Biochemist: The target is an acetyltransferase from Mycetocola reblochoni. Its site spans several strands and the neighbouring helices and loops, mixing aromatic, aliphatic and charged side chains.

The target sequence is: MGSMTTAEDEQGAQPSASQGRTVRRASAEELPSVARLLLRSYEADYAPLSVEYRRRLARPQDRVADDDIWLAFDGTEPVATISTSRAVVDGWAHCSLLAVAPSARRRGLGAAMIGFALERARTLDADGLRLHSAEYMTAAHRLYRSLGFERMPEQDFTVAESRHATLQVWGFGRELGPRPPTGHPRLSGR

The starting minibinder, 65 residues long, is: MKKKKTYVVQFNGLVFKVPGKPPKKVMKLFKKYIKKNKIDPDGDLAPAMAKFAREKLGVNPIALA

Folding the sequences together gives this model.
Amino acid sequence: MGSMTTAEDEQGAQPSASQGRTVRRASAEELPSVARLLLRSYEADYAPLSVEYRRRLARPQDRVADDDIWLAFDGTEPVATISTSRAVVDGWAHCSLLAVAPSARRRGLGAAMIGFALERARTLDADGLRLHSAEYMTAAHRLYRSLGFERMPEQDFTVAESRHATLQVWGFGRELGPRPPTGHPRLSGR
Amino acid sequence: MKKKKTYVVQFNGLVFKVPGKPPKKVMKLFKKYIKKNKIDPDGDLAPAMAKFAREKLGVNPIALA
């Protein structure tokens, strides 16, 4: 998770032959591609993963009861994934498991996937979007803050990684608020 | 008389925030759920735990981003 999910939003002025980024729901046939992206990305940055966590990343089919799983493509190549919960809890939508293929870094895909998750949260009528990130995932934290997320310390928790090791997990959230006007006044615009 | 503290429960790579039930109680309830639903205790219990948590505890697993 963490730093490997960060992408620079630095794109040249030149058009892309592949039309840029499309995000759509992964089909059942595409779940193996989701697993490969997750494993490739997380093992590159955080290996070794526990056996249990590796199994969870390897089996996106076990999450489809709770989550929508999204893929972004460069042409026909899947290059990023994010999961969004279908549940809104206390007004908060949730996203998780953001990964960007190493070959597609520095193209703004991390920000694009989070932007997509923010729009999903609006579709669910949520008040905001919340996520959890390990304390060591500092590049991901910079991405979230650049996108208007703030720390939610009341959402923090600790997990055991072994008998002698723990992991601090940080909550982050961003309120959606009224959509900014584009010439269409709202109540707050009076 | 206790306010509903939220406990973190880990199981086989899953993490849950569970109001009002410490991990030992959650595991006791899950063992009962396994027996009642005739789930193979030697199989992969992570999907069963996620289903149990949703159905009986009202919580979903937390995954990191």

Structural biologist: Every structure and binding outcome here is predicted rather than measured.

Biochemist: The binder's terminal A65 rests against target S96 and L131, with backbone hydrogen bonds to H132, S133 and Y144. Is A65G predicted to strengthen or weaken binding?

Structural biologist: To weaken it greatly, leaving no reliable pose. Glycine removes the methyl group and probably loosens the backbone that makes those bonds.

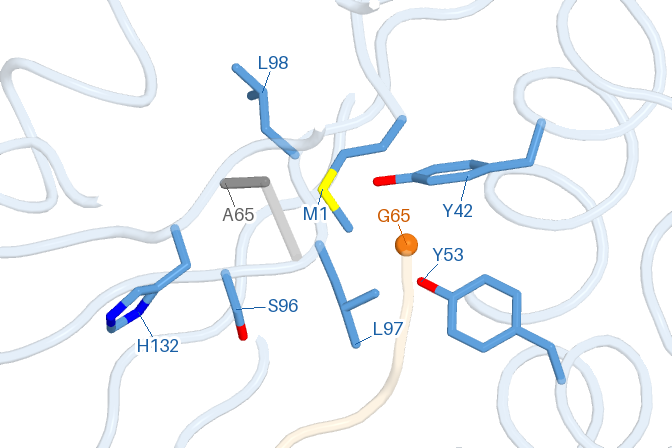
A65G overlaid on the earlier pose, with the old side chain gray, the new residue orange, and target residues including S96, L97 and H132 blue. In every panel, a dashed line is a polar contact in that particular model; a bond that most other predictions lack is treated as absent in the text.

Biochemist: Binder R54 forms a salt bridge with target D66, while I62 touches target H132 and F157, and L64 touches H132 and V169. Does combining R54F, I62S, L64I and A65I weaken binding?

Structural biologist: Yes, severely in the prediction, with no convincing placement. Lost charge pairing and altered tail packing could both contribute.

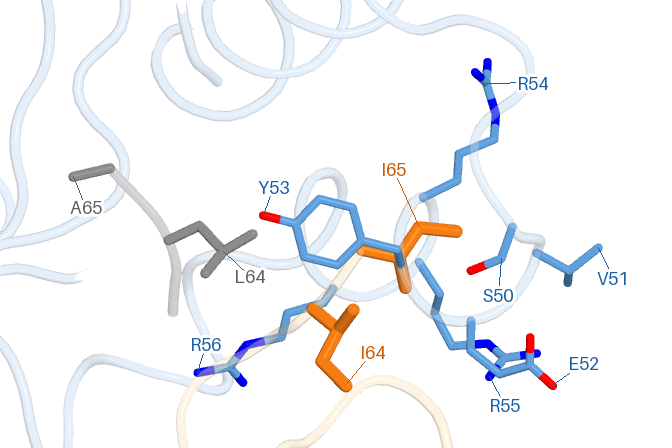
A65I and L64I overlaid on the earlier pose, with target E52, Y53 and R56.

Biochemist: Binder Q10 contacts target V159 and A160, L14 lies against target R56, and N60 grazes target D66 and A87. Is Q10N with L14R, N60V and A65G likely to strengthen binding?

Structural biologist: No, it probably weakens it greatly, and the pose is uncertain. A65G already does that alone, so the other replacements cannot be judged.

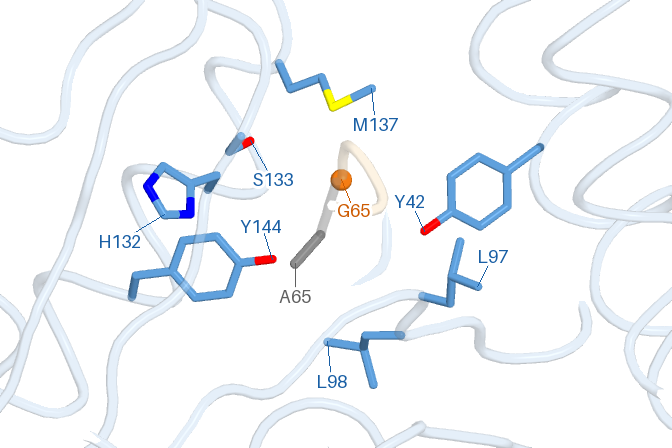
A65G with target L97, H132, S133 and Y144.

Biochemist: Binder loop residue N12 brushes target E52. Does N12A retain, exceed or fall short of the starting design's binding?

Structural biologist: It is predicted to exceed it, and becomes the current lead. A12 only brushes target R55, so the contacts do not explain the gain.

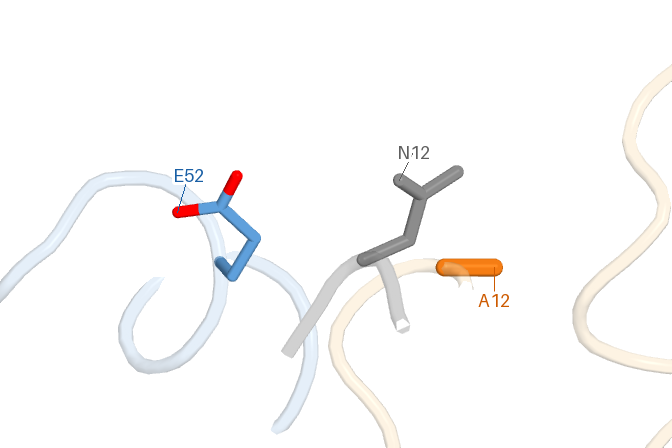
N12A with target E52.

Biochemist: A50, in the binder's second helix, just reaches target D66. Should A50N strengthen or weaken binding?

Structural biologist: It is predicted to weaken it sharply, with no dependable pose. There may be too little room for asparagine.

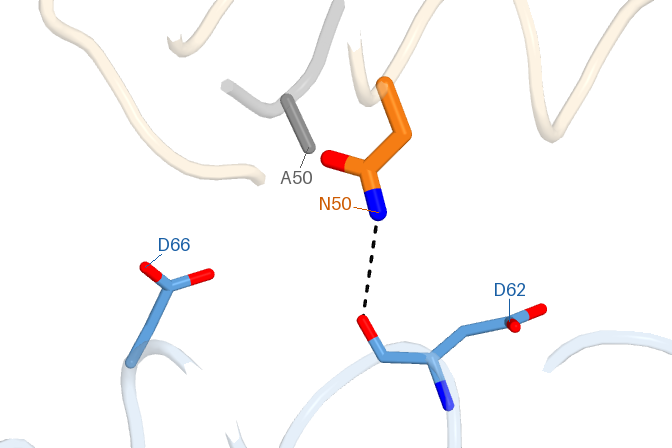
A50N with target D62 and D66.

Biochemist: In the binder's second strand, V15 meets target F157 and V159, and K17 hydrogen-bonds to target Q155. Binder P61 skims target R56 and D66. Do V15I, K17R, P61V and the terminal replacement A65S together weaken binding?

Structural biologist: Yes, predicted binding drops steeply, and no clear pose emerges. Strand packing and tail shape may both suffer, but this candidate cannot separate them.

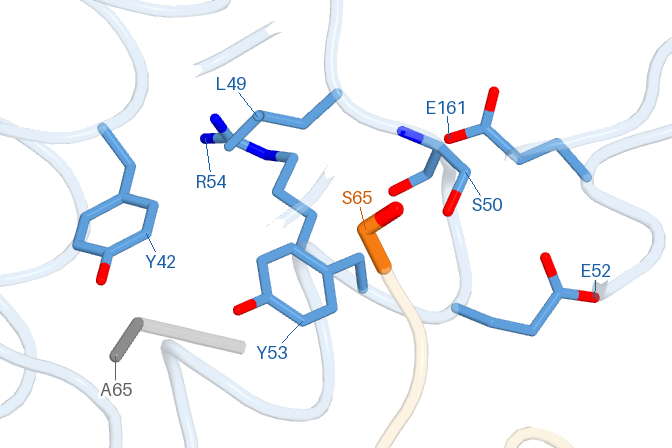
A65S overlaid on the earlier pose, with target Y42, E52 and Y53.

Biochemist: In the current lead, loop residue N60 sits against target D66. Is N60Y likely to strengthen binding?

Structural biologist: No, it probably weakens it greatly, leaving the placement unresolved. A large aromatic ring may not fit this stretch of loop.

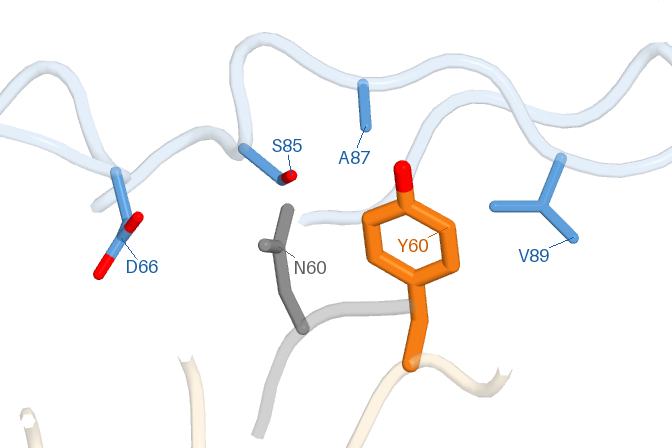
N60Y with target D66, S85, A87 and V89.

Biochemist: The binder's loop residue D44 forms a salt bridge with target R55. Does D44W match, exceed or fall short of the current lead?

Structural biologist: Its predicted binding falls far short, without a trustworthy pose. Tryptophan gives up the charge pairing, and its bulk may add to the cost.

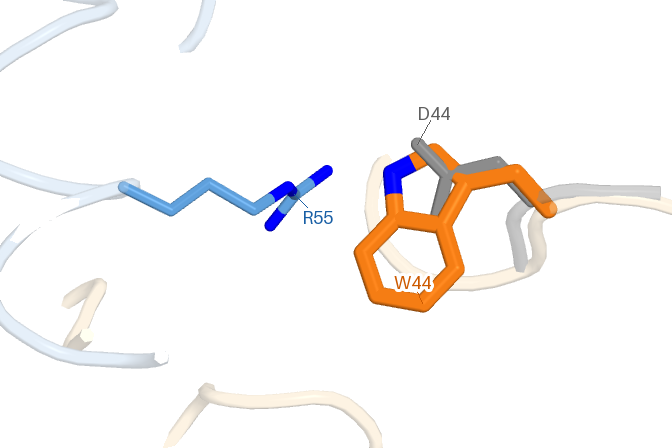
D44W overlaid on the earlier pose, with target R55.

Biochemist: Back at binder A65, beside target S96 and L131, is A65Y predicted to strengthen or weaken binding?

Structural biologist: To weaken it greatly, with no settled pose. Glycine seems to offer too little here, and tyrosine is probably too large.

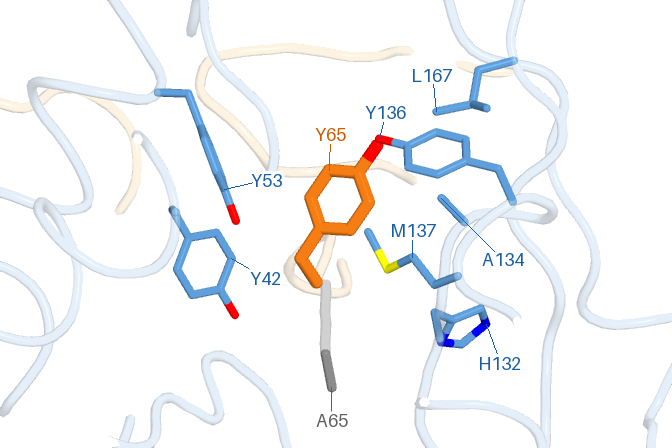
A65Y with target Y42, Y53, H132 and M137.

Biochemist: Binder Q10 and K17 hydrogen-bond to target A160 and Q155, respectively, while binder N60 meets target D66 and binder I62 meets H132 and F157. Does Q10D with K17Q, N60E and I62Y weaken binding?

Structural biologist: Yes, heavily in the model, which finds no firm placement. Lost hydrogen bonds, crowding and an acid beside target D66 are all possible causes.

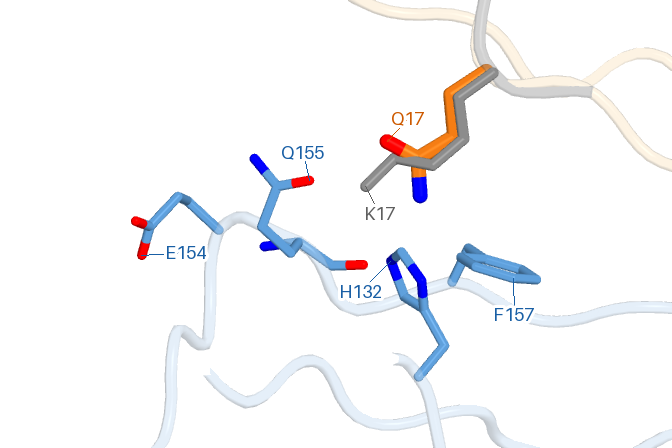
K17Q overlaid on the earlier pose, with target H132, Q155 and F157.

Biochemist: Binder A63 touches target L97. Is A63I likely to strengthen binding when combined with D44Y, facing target R55, and A50S and R54H, facing target D66?

Structural biologist: No, it probably weakens it. I63 contacts target R56, S96 and L97, Y44 leans on target R55, and S50 still grazes D66, but H54 has no lasting contact. Losing the salt bridges plausibly outweighs the added packing.

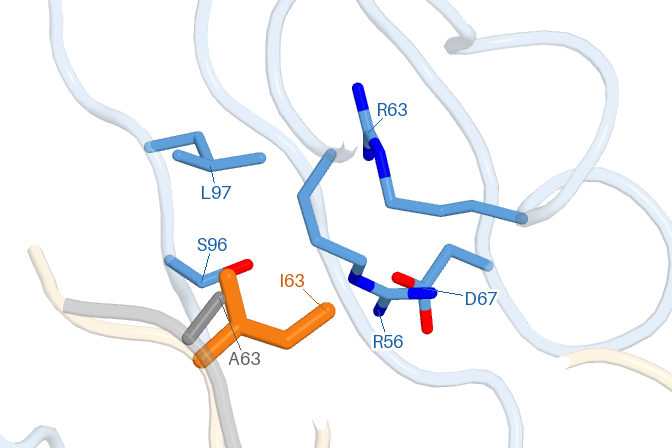
A63I with target R56, S96 and L97.

Biochemist: Binder loop residue P61 lightly touches target R56 and D66. Does P61D retain, exceed or fall short of the current lead's binding?

Structural biologist: It falls far short in the prediction, with no reliable pose. Proline may hold the tail in shape, and aspartate could also repel target D66.

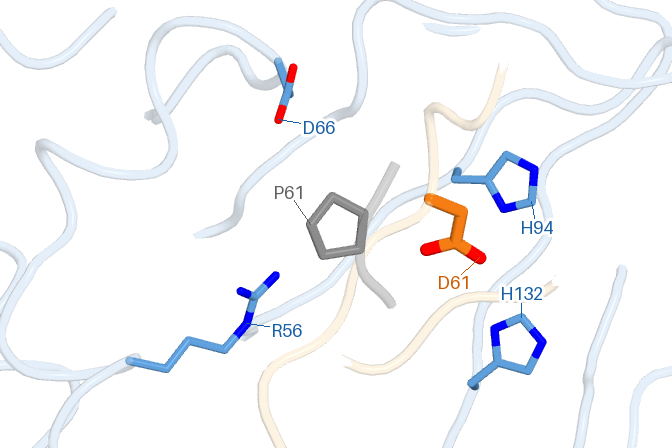
P61D overlaid on the earlier pose, with target R56 and D66.

Biochemist: Binder A12, L14 and R54 face target R55, R56 and D66, respectively, and binder L64 contacts target H132, M137 and V169. Should A12V, L14E, R54M and L64F together strengthen or weaken binding?

Structural biologist: They are predicted to weaken it greatly, and the pose is unclear. A lost salt bridge or crowding by phenylalanine might contribute, though neither is isolated.

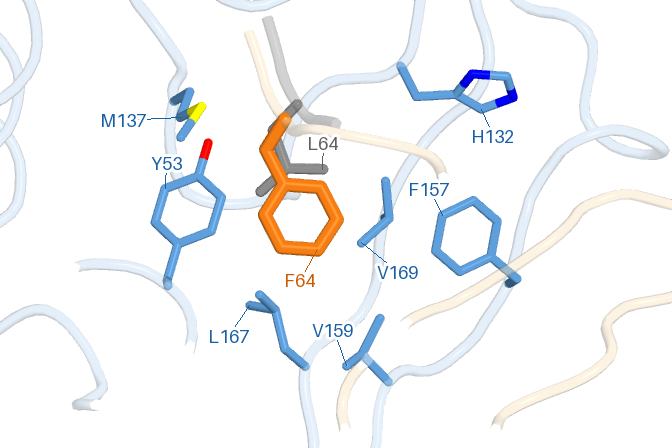
L64F with target H132, M137 and V169.

Biochemist: Does A65S alone, changing the binder alanine against target S96 and L131, weaken binding?

Structural biologist: Yes, the predicted loss is large, with no secure placement. Even an added hydroxyl seems unwelcome, suggesting a snug space suited to a methyl group.

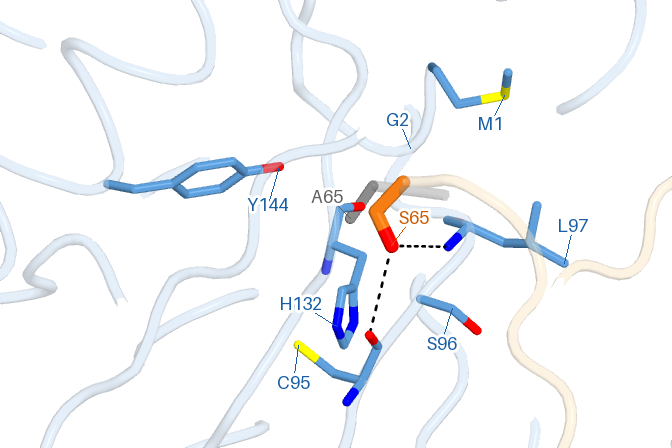
A65S with target S96, L97, H132 and Y144.

Biochemist: Binder L64 lies against target H132, M137 and V169, and its backbone hydrogen-bonds to that of L97. Is L64I alone likely to strengthen binding?

Structural biologist: No, it probably weakens it greatly, with no convincing pose. Isoleucine branches closer to the backbone, which may disturb both the packing and that bond.

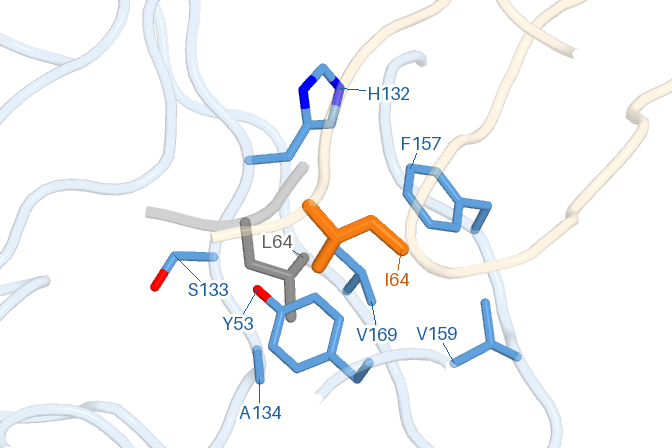
L64I with target Y53, H132 and V169.

Biochemist: R54, in the binder's second helix, pairs with target D66. Does R54K retain, exceed or fall short of the current lead's binding?

Structural biologist: It roughly retains it in the prediction, and is not carried forward. K54 keeps the salt bridge and hydrogen-bonds to the backbone of the target's own A65. Binder P61 and L64 gain packing against target R56 and Y53, respectively. Either positive side chain seems to serve.

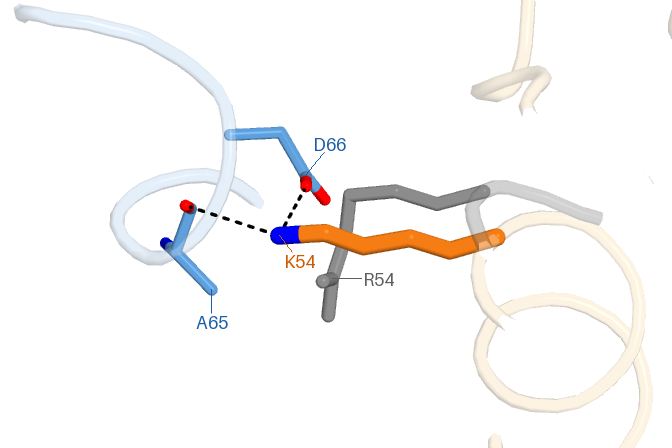
R54K with target A65 and D66.

Biochemist: A63, in the binder's tail, rests on target L97. Is A63D predicted to strengthen or weaken binding?

Structural biologist: To strengthen it greatly, so it joins N12A in the current lead. D63 keeps the L97 contact and adds a salt bridge to target R56, which apparently outweighs the like charge of nearby target D67.

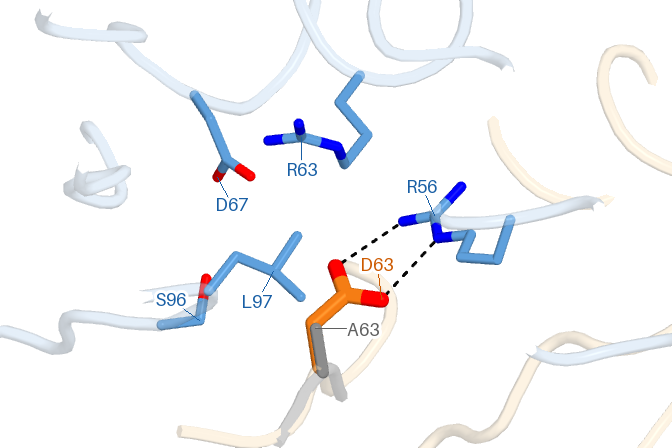
A63D with target R56, D67 and L97.

Biochemist: Binder K17 now hydrogen-bonds to target H132 and Q155 and touches F157, and binder N60 meets target D66. Y33 and A46, in the binder's helices, make no consistent contact. Does combining K17R, Y33W, A46P and N60P weaken binding?

Structural biologist: No, it is predicted to strengthen it, and this candidate becomes the current lead. R17 lies against target Q155 without those hydrogen bonds, W33 stays off the interface, and P46 grazes target R55. P60 settles on target A87 and V89, while binder P61 and L64 gain packing on target D66 and H132, respectively. Proline may stiffen the tail and suit that nonpolar patch, but no single replacement can be credited.

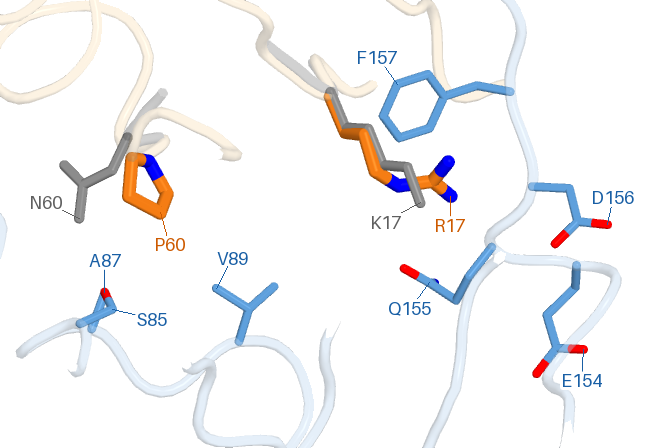
K17R and N60P with target A87, V89, Q155 and F157.

Biochemist: Which design is best overall?

Structural biologist: That one, carrying N12A, K17R, Y33W, A46P, N60P and A63D. Its predicted binding is far better than the start's, and its interface is modelled with confidence.

Its sequence is: MKKKKTYVVQFAGLVFRVPGKPPKKVMKLFKKWIKKNKIDPDGDLPPAMAKFAREKLGVPPIDLA

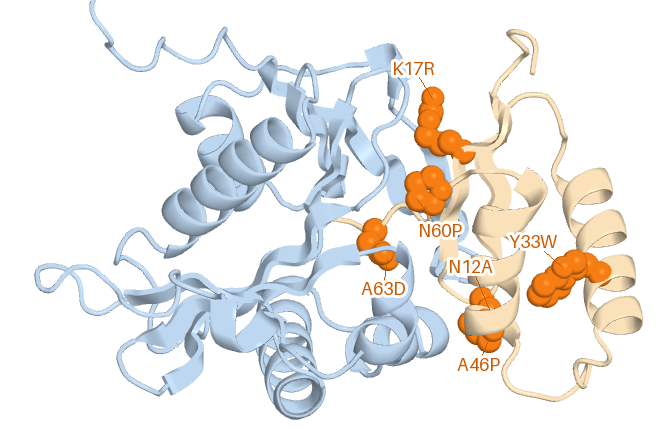
The whole final complex, with the target pale blue, the binder pale orange and side chains that differ from the start as orange spheres.

Biochemist: What does this target want from a binder?

Structural biologist: The predictions favor a closely fitted tail: leucine at 64 and alanine at 65, their backbones bonded to target L97 and H132, preceded by aspartate at 63 to pair with target R56. They also favor proline at binder position 61, aspartate at 44 facing target R55, and arginine or lysine at 54 facing target D66. Proline at 60 is supported only as part of a combination. Binder V8, Q10, V15 and I62 cover the target's F157 to A160 stretch, though none is varied alone.

On the binder, the predictions argue against glycine or the larger residues tried at 65, isoleucine at 64, aspartate at 61, tyrosine at 60, asparagine at 50 and tryptophan at 44.